The target is an HPt domain-containing protein from Verrucomicrobiota.

Target sequence: MSDSALIDWEQLEMIFGEDDEDFDEDMAELFQEFVEDGVERFGMLKAASFDAEKDMLGKESHKLKGSSSNFGFARVASELAKIEDNMASLTYEAFQASLLEAEKAFAASTEEVKNKYSALQN

Starting nanobody, numbered sequentially along the chain: EVQLLESGGGEVQPGGSLRLSCAASGFISSDDSLHWYRQAPGKQREWVSTIYSPTITNYAESVKGRFTISRDNAKNTLYLQMSSLRAEDTAVYYCARYNSGPDATLVWGQGTLVTVKP

All structures and outcomes here come from a model's predictions of the interface, not from measurements.

## Variant 1: Tyr98 and Ser100

The binder's Tyr98 rests against target Leu100 and Glu101 and hydrogen-bonds to the latter, while Ser100 hydrogen-bonds to target Lys104. Does changing Tyr98 to Leu and Ser100 to Arg, both in CDR3, reduce affinity?

Prediction: Yes, affinity seems to decrease. No reliable pose emerges, and the two effects cannot be separated. The starting design remains the current lead.

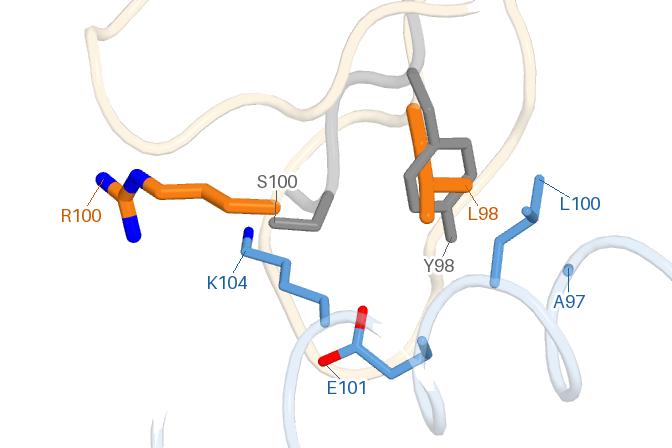
Tyr98 to Leu and Ser100 to Arg, old side chains gray and new orange, with target Leu100, Glu101 and Lys104 in blue. Only one of the repeated predictions is pictured each time, with dashes for its possible hydrogen bonds; the discussion ignores those that don't recur across predictions.

## Variant 2: Tyr98

Which way does binding move with Tyr98 to Arg alone, replacing the ring beside target Leu100 and Glu101?

Prediction: Downward. The pose is uncertain, but a possible charge pair with Glu101 seems a poor substitute for tyrosine's packing and hydrogen bond.

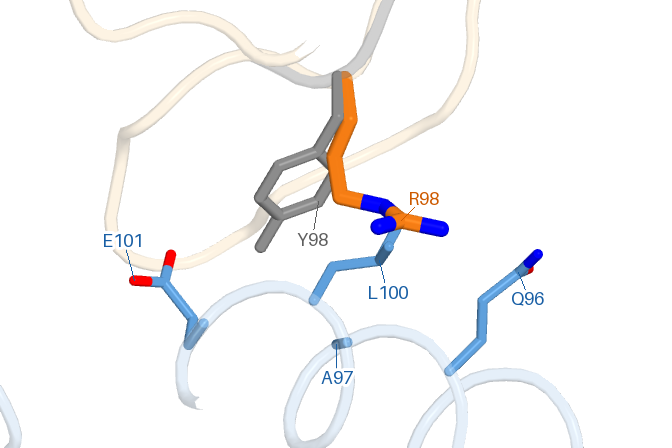
Tyr98 to Arg, overlaid on the earlier pose beside target Leu100 and Glu101.

## Variant 3: Ser100

Does Ser100 to Thr, which keeps a hydroxyl where serine bonds to target Lys104, make the binder stick better?

Prediction: No, it makes binding worse. The extra methyl may fit poorly, though there is no dependable structure to confirm this.

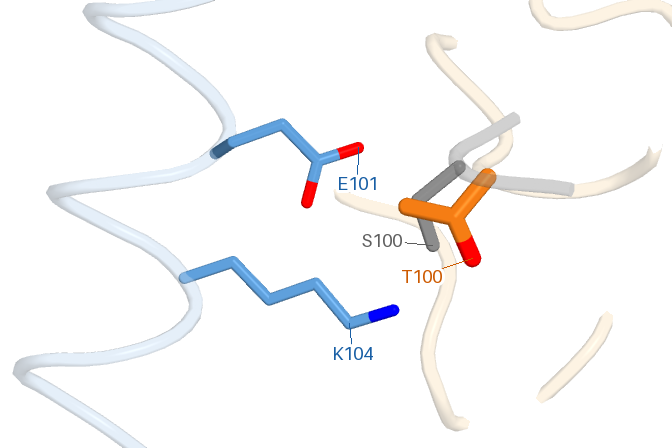
Ser100 to Thr, overlaid on the earlier pose beside target Glu101 and Lys104.

## Variant 4: Thr55 and Asn99

Thr55 in CDR2 grazes target Glu111, and Asn99 in CDR3 has no lasting target contact. With Thr55 to Ser and Asn99 to Asp, is binding increased, decreased or unchanged?

Prediction: Increased, and both edits enter the current lead. Ser55 only brushes target Glu111 and Lys114, and Asp99 finds no steady partner, so the contacts do not explain the gain.

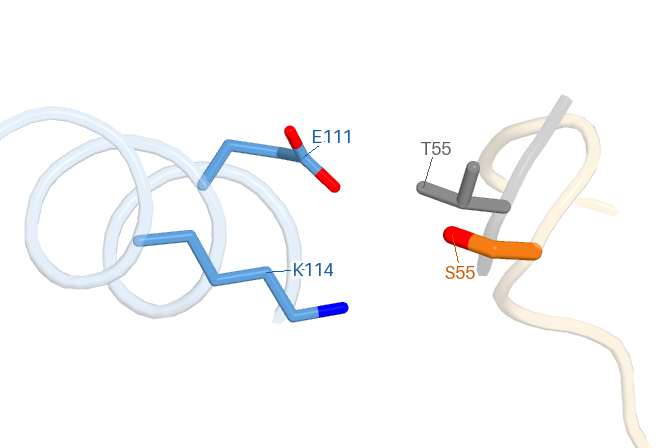
Thr55 to Ser, with target Glu111 and Lys114.

## Variant 5: Thr50 and Tyr52

In CDR2, Thr50 just reaches target Lys46, while Tyr52 lies against target Glu103 and Ala107 and hydrogen-bonds to the glutamate. Is Thr50 to Arg with Tyr52 to Leu an upgrade?

Prediction: No, a large downgrade. The binder cannot be placed with confidence, and this pair alone does not reveal which edit is responsible.

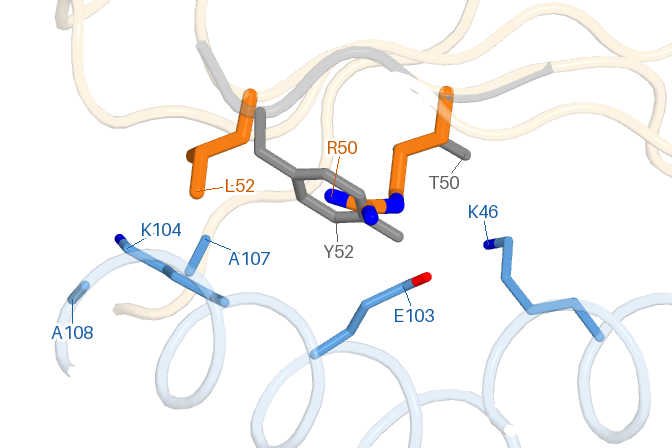
Thr50 to Arg and Tyr52 to Leu, overlaid on the earlier pose beside target Lys46, Glu103 and Ala107.

## Variant 6: Ser53

In the current lead, Ser53 of CDR2 lightly touches target Glu111. True or false: Ser53 to Thr changes binding very little?

Prediction: True. Threonine sits more fully against Glu111, but that contact seems to add little, and the edit is not kept.

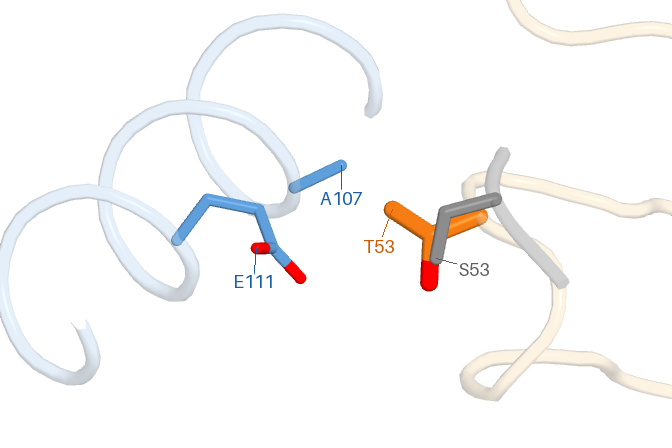
Ser53 to Thr, with target Ala107 and Glu111.

## Variant 7: Ile56

Ile56 in CDR2 leans on target Ala107 and Thr110. Does Ile56 to Phe reduce affinity?

Prediction: No, affinity seems to increase, and Phe56 joins the current lead. The ring contacts target Val39, Glu103, Phe106 and Ala107, probably filling a largely hydrophobic patch between helices better than isoleucine does. Nearby, binder Thr50 gains a hydrogen bond to target Lys46, while binder Tyr52 loses its bond and packing with Glu103.

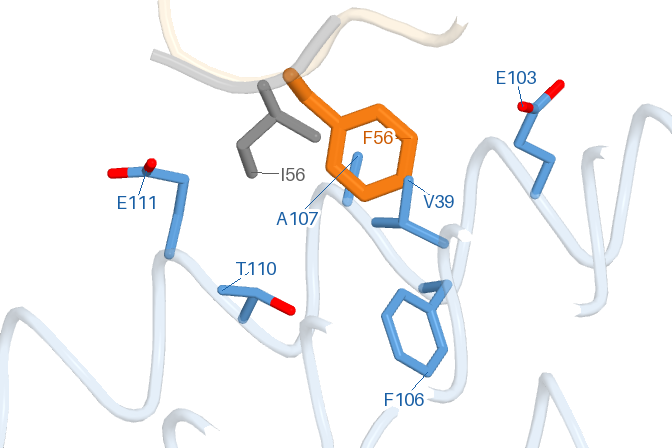
Ile56 to Phe, with target Val39, Glu103, Phe106 and Ala107.

## Variant 8: Tyr52 and Leu106

Tyr52 now rests on target Lys104 and Ala107, and Leu106 in CDR3 meets target Gln96 and Leu100. Where does binding go with Tyr52 to Arg and Leu106 to Ile?

Prediction: Sharply downward, with no trustworthy pose. Arginine may be repelled by Lys104, or isoleucine's different branching may spoil the packing.

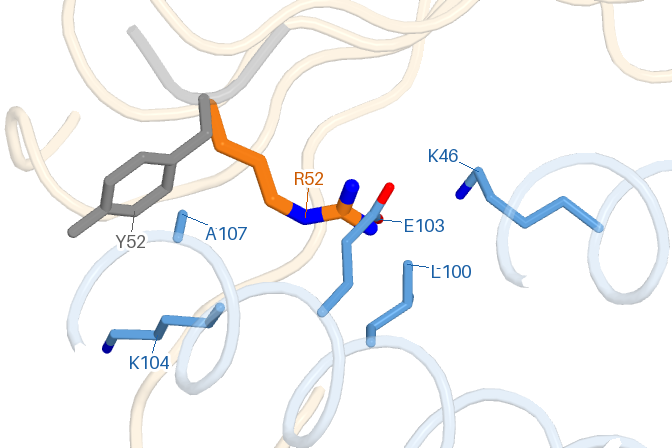
Tyr52 to Arg, overlaid on the earlier pose beside target Glu103, Lys104 and Ala107.

## Variant 9: Asn58 and Gly101

Asn58 in CDR2 nestles against target Val39 and hydrogen-bonds to its backbone; Gly101 in CDR3 has no consistent target partner. Would you expect a tighter grip from Asn58 to Leu with Gly101 to Asp?

Prediction: No, binding is far worse, and the pose is unresolved. Leucine's side chain cannot make that hydrogen bond, although losing glycine's flexibility could also matter.

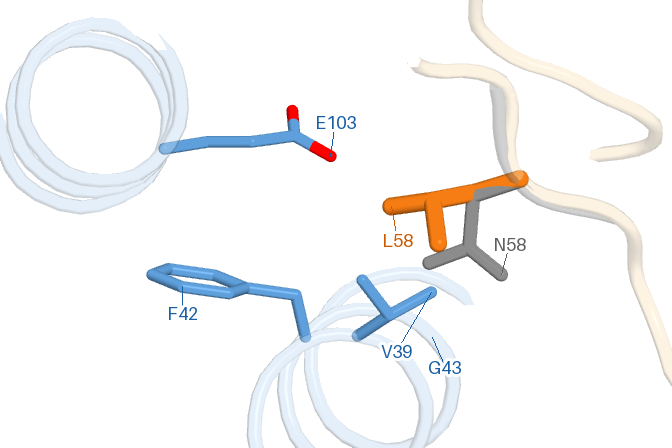
Asn58 to Leu, overlaid on the earlier pose beside target Val39 and Gly43.

## Variant 10: Phe56 and Asn58

Phe56 to Gly removes the ring spanning target Val39 and Phe106, and Asn58 to Gln lengthens the side chain bonded to Val39. How would you classify the effect on binding?

Prediction: Greatly decreased. The binder adopts a different pose, with Gly56 making no steady contact and Gln58 skimming target Leu100 and Glu103. Disturbing these neighbours together probably removes an anchor.

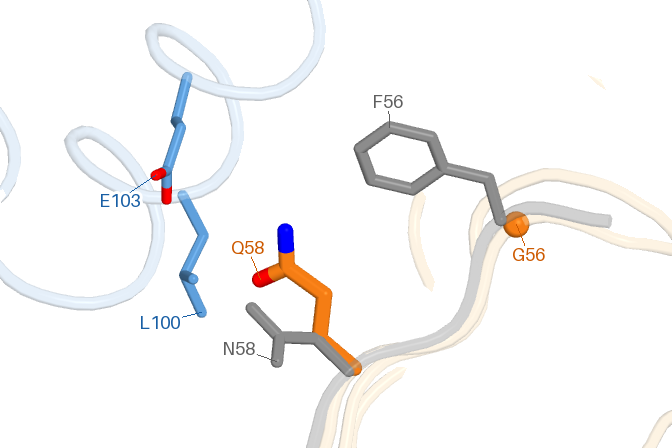
Phe56 to Gly and Asn58 to Gln, with target Leu100 and Glu103 and the old binder superimposed on the new pose.

## Variant 11: Asp31 and Tyr52

Asp31 in CDR1 grazes target Lys104, and Tyr52 lies against that lysine and target Ala107. Is Asp31 to Ser with Tyr52 to Leu an upgrade?

Prediction: Yes, an upgrade, and both edits are carried forward. Ser31 still only grazes Lys104, while Leu52 fits against target Glu103, Lys104 and Ala107. Binder Asp32 gains a salt bridge to Lys104. Binder Asn58 gains packing with target Gly43 and a hydrogen bond to target Lys46, as Thr50 loses its own bond to that lysine.

The smaller leucine may let its neighbours settle closer, though neither edit is isolated. Its acceptance here casts suspicion on Arg50 in variant 5, bearing in mind that Phe56 was absent there.

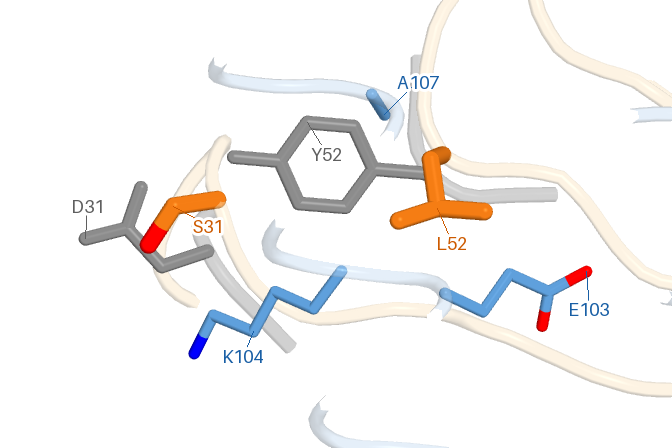
Asp31 to Ser and Tyr52 to Leu, with target Glu103, Lys104 and Ala107.

## Variant 12: Leu52 and Leu106

Leu52 contacts target Glu103, Lys104 and Ala107; Leu106 contacts target Gln96 and Leu100. True or false: Leu52 to Tyr with Leu106 to Tyr hardly changes binding?

Prediction: False; binding deteriorates greatly. Tyr52 hydrogen-bonds to Glu103, but binder Phe56 loses touch with that residue, and binder Asn58 lets go of target Gly43 and Lys46. Tyr106 keeps only Leu100. Either larger ring may upset the surrounding fit.

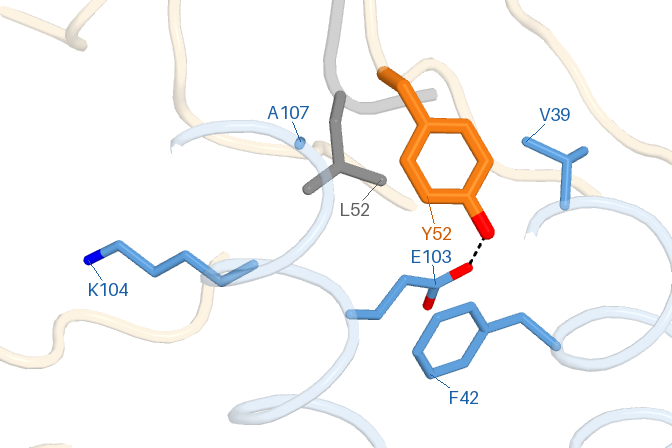
Leu52 to Tyr, with target Glu103, Lys104 and Ala107.

## Variant 13: Asp32 and Asn58

Asp32 in CDR1 pairs with target Lys104. Asn58 touches target Gly43 and hydrogen-bonds to target Lys46, Glu103 and the Val39 backbone. Does Asp32 to Met with Asn58 to Glu reduce affinity?

Prediction: Yes, affinity seems to fall steeply. In a different pose, Met32 has no stable partner and Glu58 sits near the negatively charged Glu103. Both the lost salt bridge and repulsion may contribute.

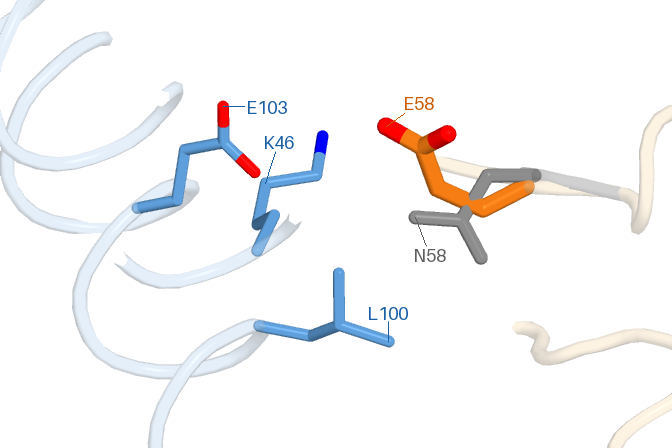
Asn58 to Glu, with target Lys46 and Glu103 and the old binder superimposed on the new pose.

## Variant 14: Asn58

Which direction does binding take with Asn58 to Glu alone, replacing the amide that links target Val39, Lys46 and Glu103?

Prediction: Far downward. Glu58 forms a salt bridge with Lys46 but lies close to Glu103. The pose shifts, breaking Asp32's salt bridge to target Lys104, Leu52's contact with target Ala107 and Tyr98's bond to the target's Ala97 backbone. A site flanked by opposite charges seems to suit a neutral amide, which both donates and accepts hydrogen bonds.

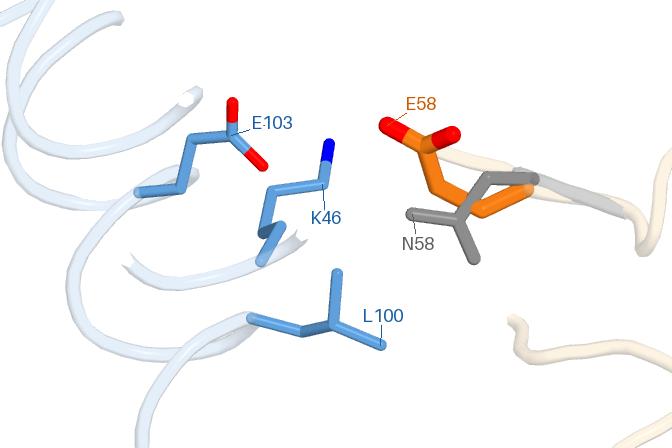
Asn58 to Glu, with target Lys46, Leu100 and Glu103 and the old binder superimposed on the new pose.

## Variant 15: Phe56 and Asn58

Phe56 and Asn58 both contact target Val39 and Glu103. In your view, does Phe56 to Lys with Asn58 to Arg help the binder stick?

Prediction: No, binding becomes much worse, and no convincing pose is found. Any attraction to Glu103 apparently cannot replace the ring's packing and the amide's bonds.

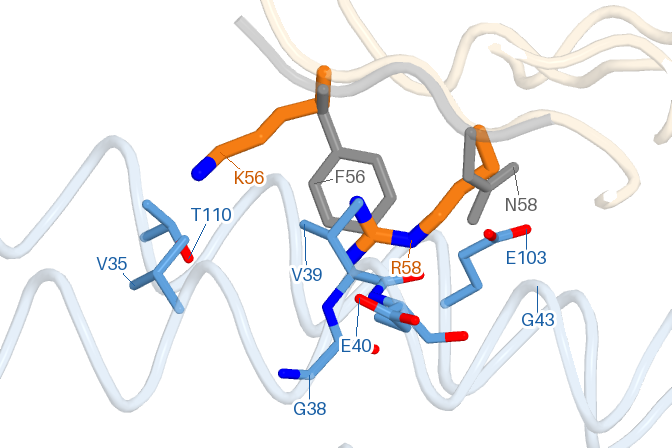
Phe56 to Lys and Asn58 to Arg, overlaid on the earlier pose beside target Val39, Glu40 and Glu103.

## Variant 16: Asn58 and Ser100

Asn58 bonds to target Val39, Lys46 and Glu103, and Ser100 now leans on target Lys104. Do Asn58 to Phe and Ser100 to Pro leave binding increased, decreased or unchanged?

Prediction: Strongly decreased, with the binder's placement uncertain. Phenylalanine lacks the amide's bonding groups, and proline may distort CDR3.

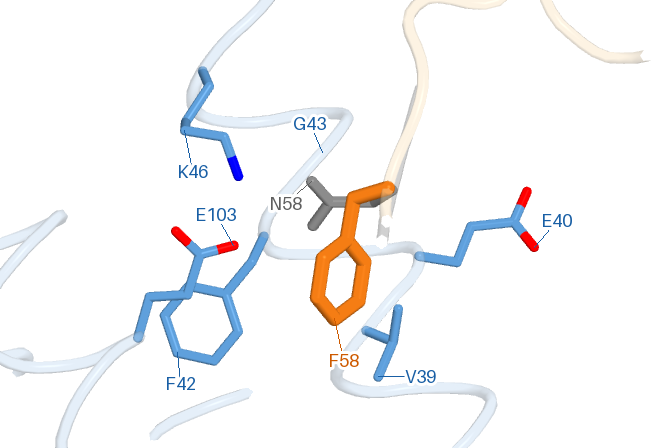
Asn58 to Phe, overlaid on the earlier pose beside target Val39, Lys46 and Glu103.

## Variant 17: Asn58 and Leu106

Asn58 to Val removes the same hydrogen-bonding amide, and Leu106 to Phe enlarges the side chain against target Gln96 and Leu100. Is this pair an upgrade?

Prediction: No, a major downgrade. The binder moves, placing Val58 against target Leu30 and Glu33, and its own Phe106 against target Met14 and Ile15. These contacts probably reflect a lost hold on the original site.

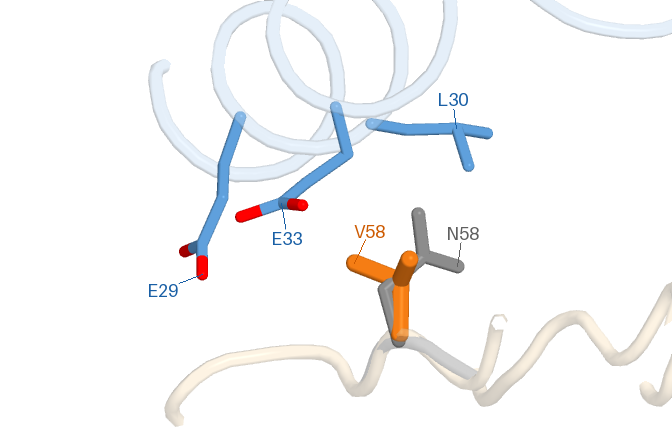
Asn58 to Val, with target Glu29, Leu30 and Glu33 and the old binder superimposed on the new pose.

## What this target wants

The best design is variant 11, predicted to bind far better than the start. It carries Asp31 to Ser, Tyr52 to Leu, Thr55 to Ser, Ile56 to Phe and Asn99 to Asp.

Final sequence: EVQLLESGGGEVQPGGSLRLSCAASGFISSSDSLHWYRQAPGKQREWVSTILSPSFTNYAESVKGRFTISRDNAKNTLYLQMSSLRAEDTAVYYCARYDSGPDATLVWGQGTLVTVKP

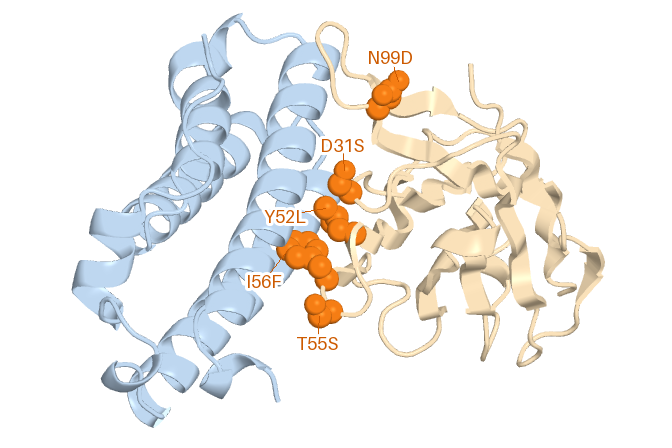
The final complex, target pale blue and binder pale orange, with side chains that differ from the start as orange spheres.

The predictions favor a CDR2 fitted closely to the target's helices. That means an aromatic ring at binder position 56 against target Val39 and Phe106, probably a medium-sized hydrophobic residue at 52, and a short, neutral amide at 58 bonding to target Val39, Lys46 and Glu103. In CDR3, they favor tyrosine at 98 against target Leu100 and Glu101, a small serine at 100 and, less certainly, leucine at 106.

Around this core, binder Asp32 and Lys64 form modelled salt bridges with target Lys104 and Glu40, respectively, and framework Trp47 covers target Gly43, Lys46 and Ala47. None of these binder positions is tested alone.

Above all, the predictions favor leaving Asn58 in place: every variant replacing it fares far worse, although only glutamate is tested by itself. Paired edits also argue, more tentatively, against arginine at 50 or 52, removing the ring at 56 and adding one at 106.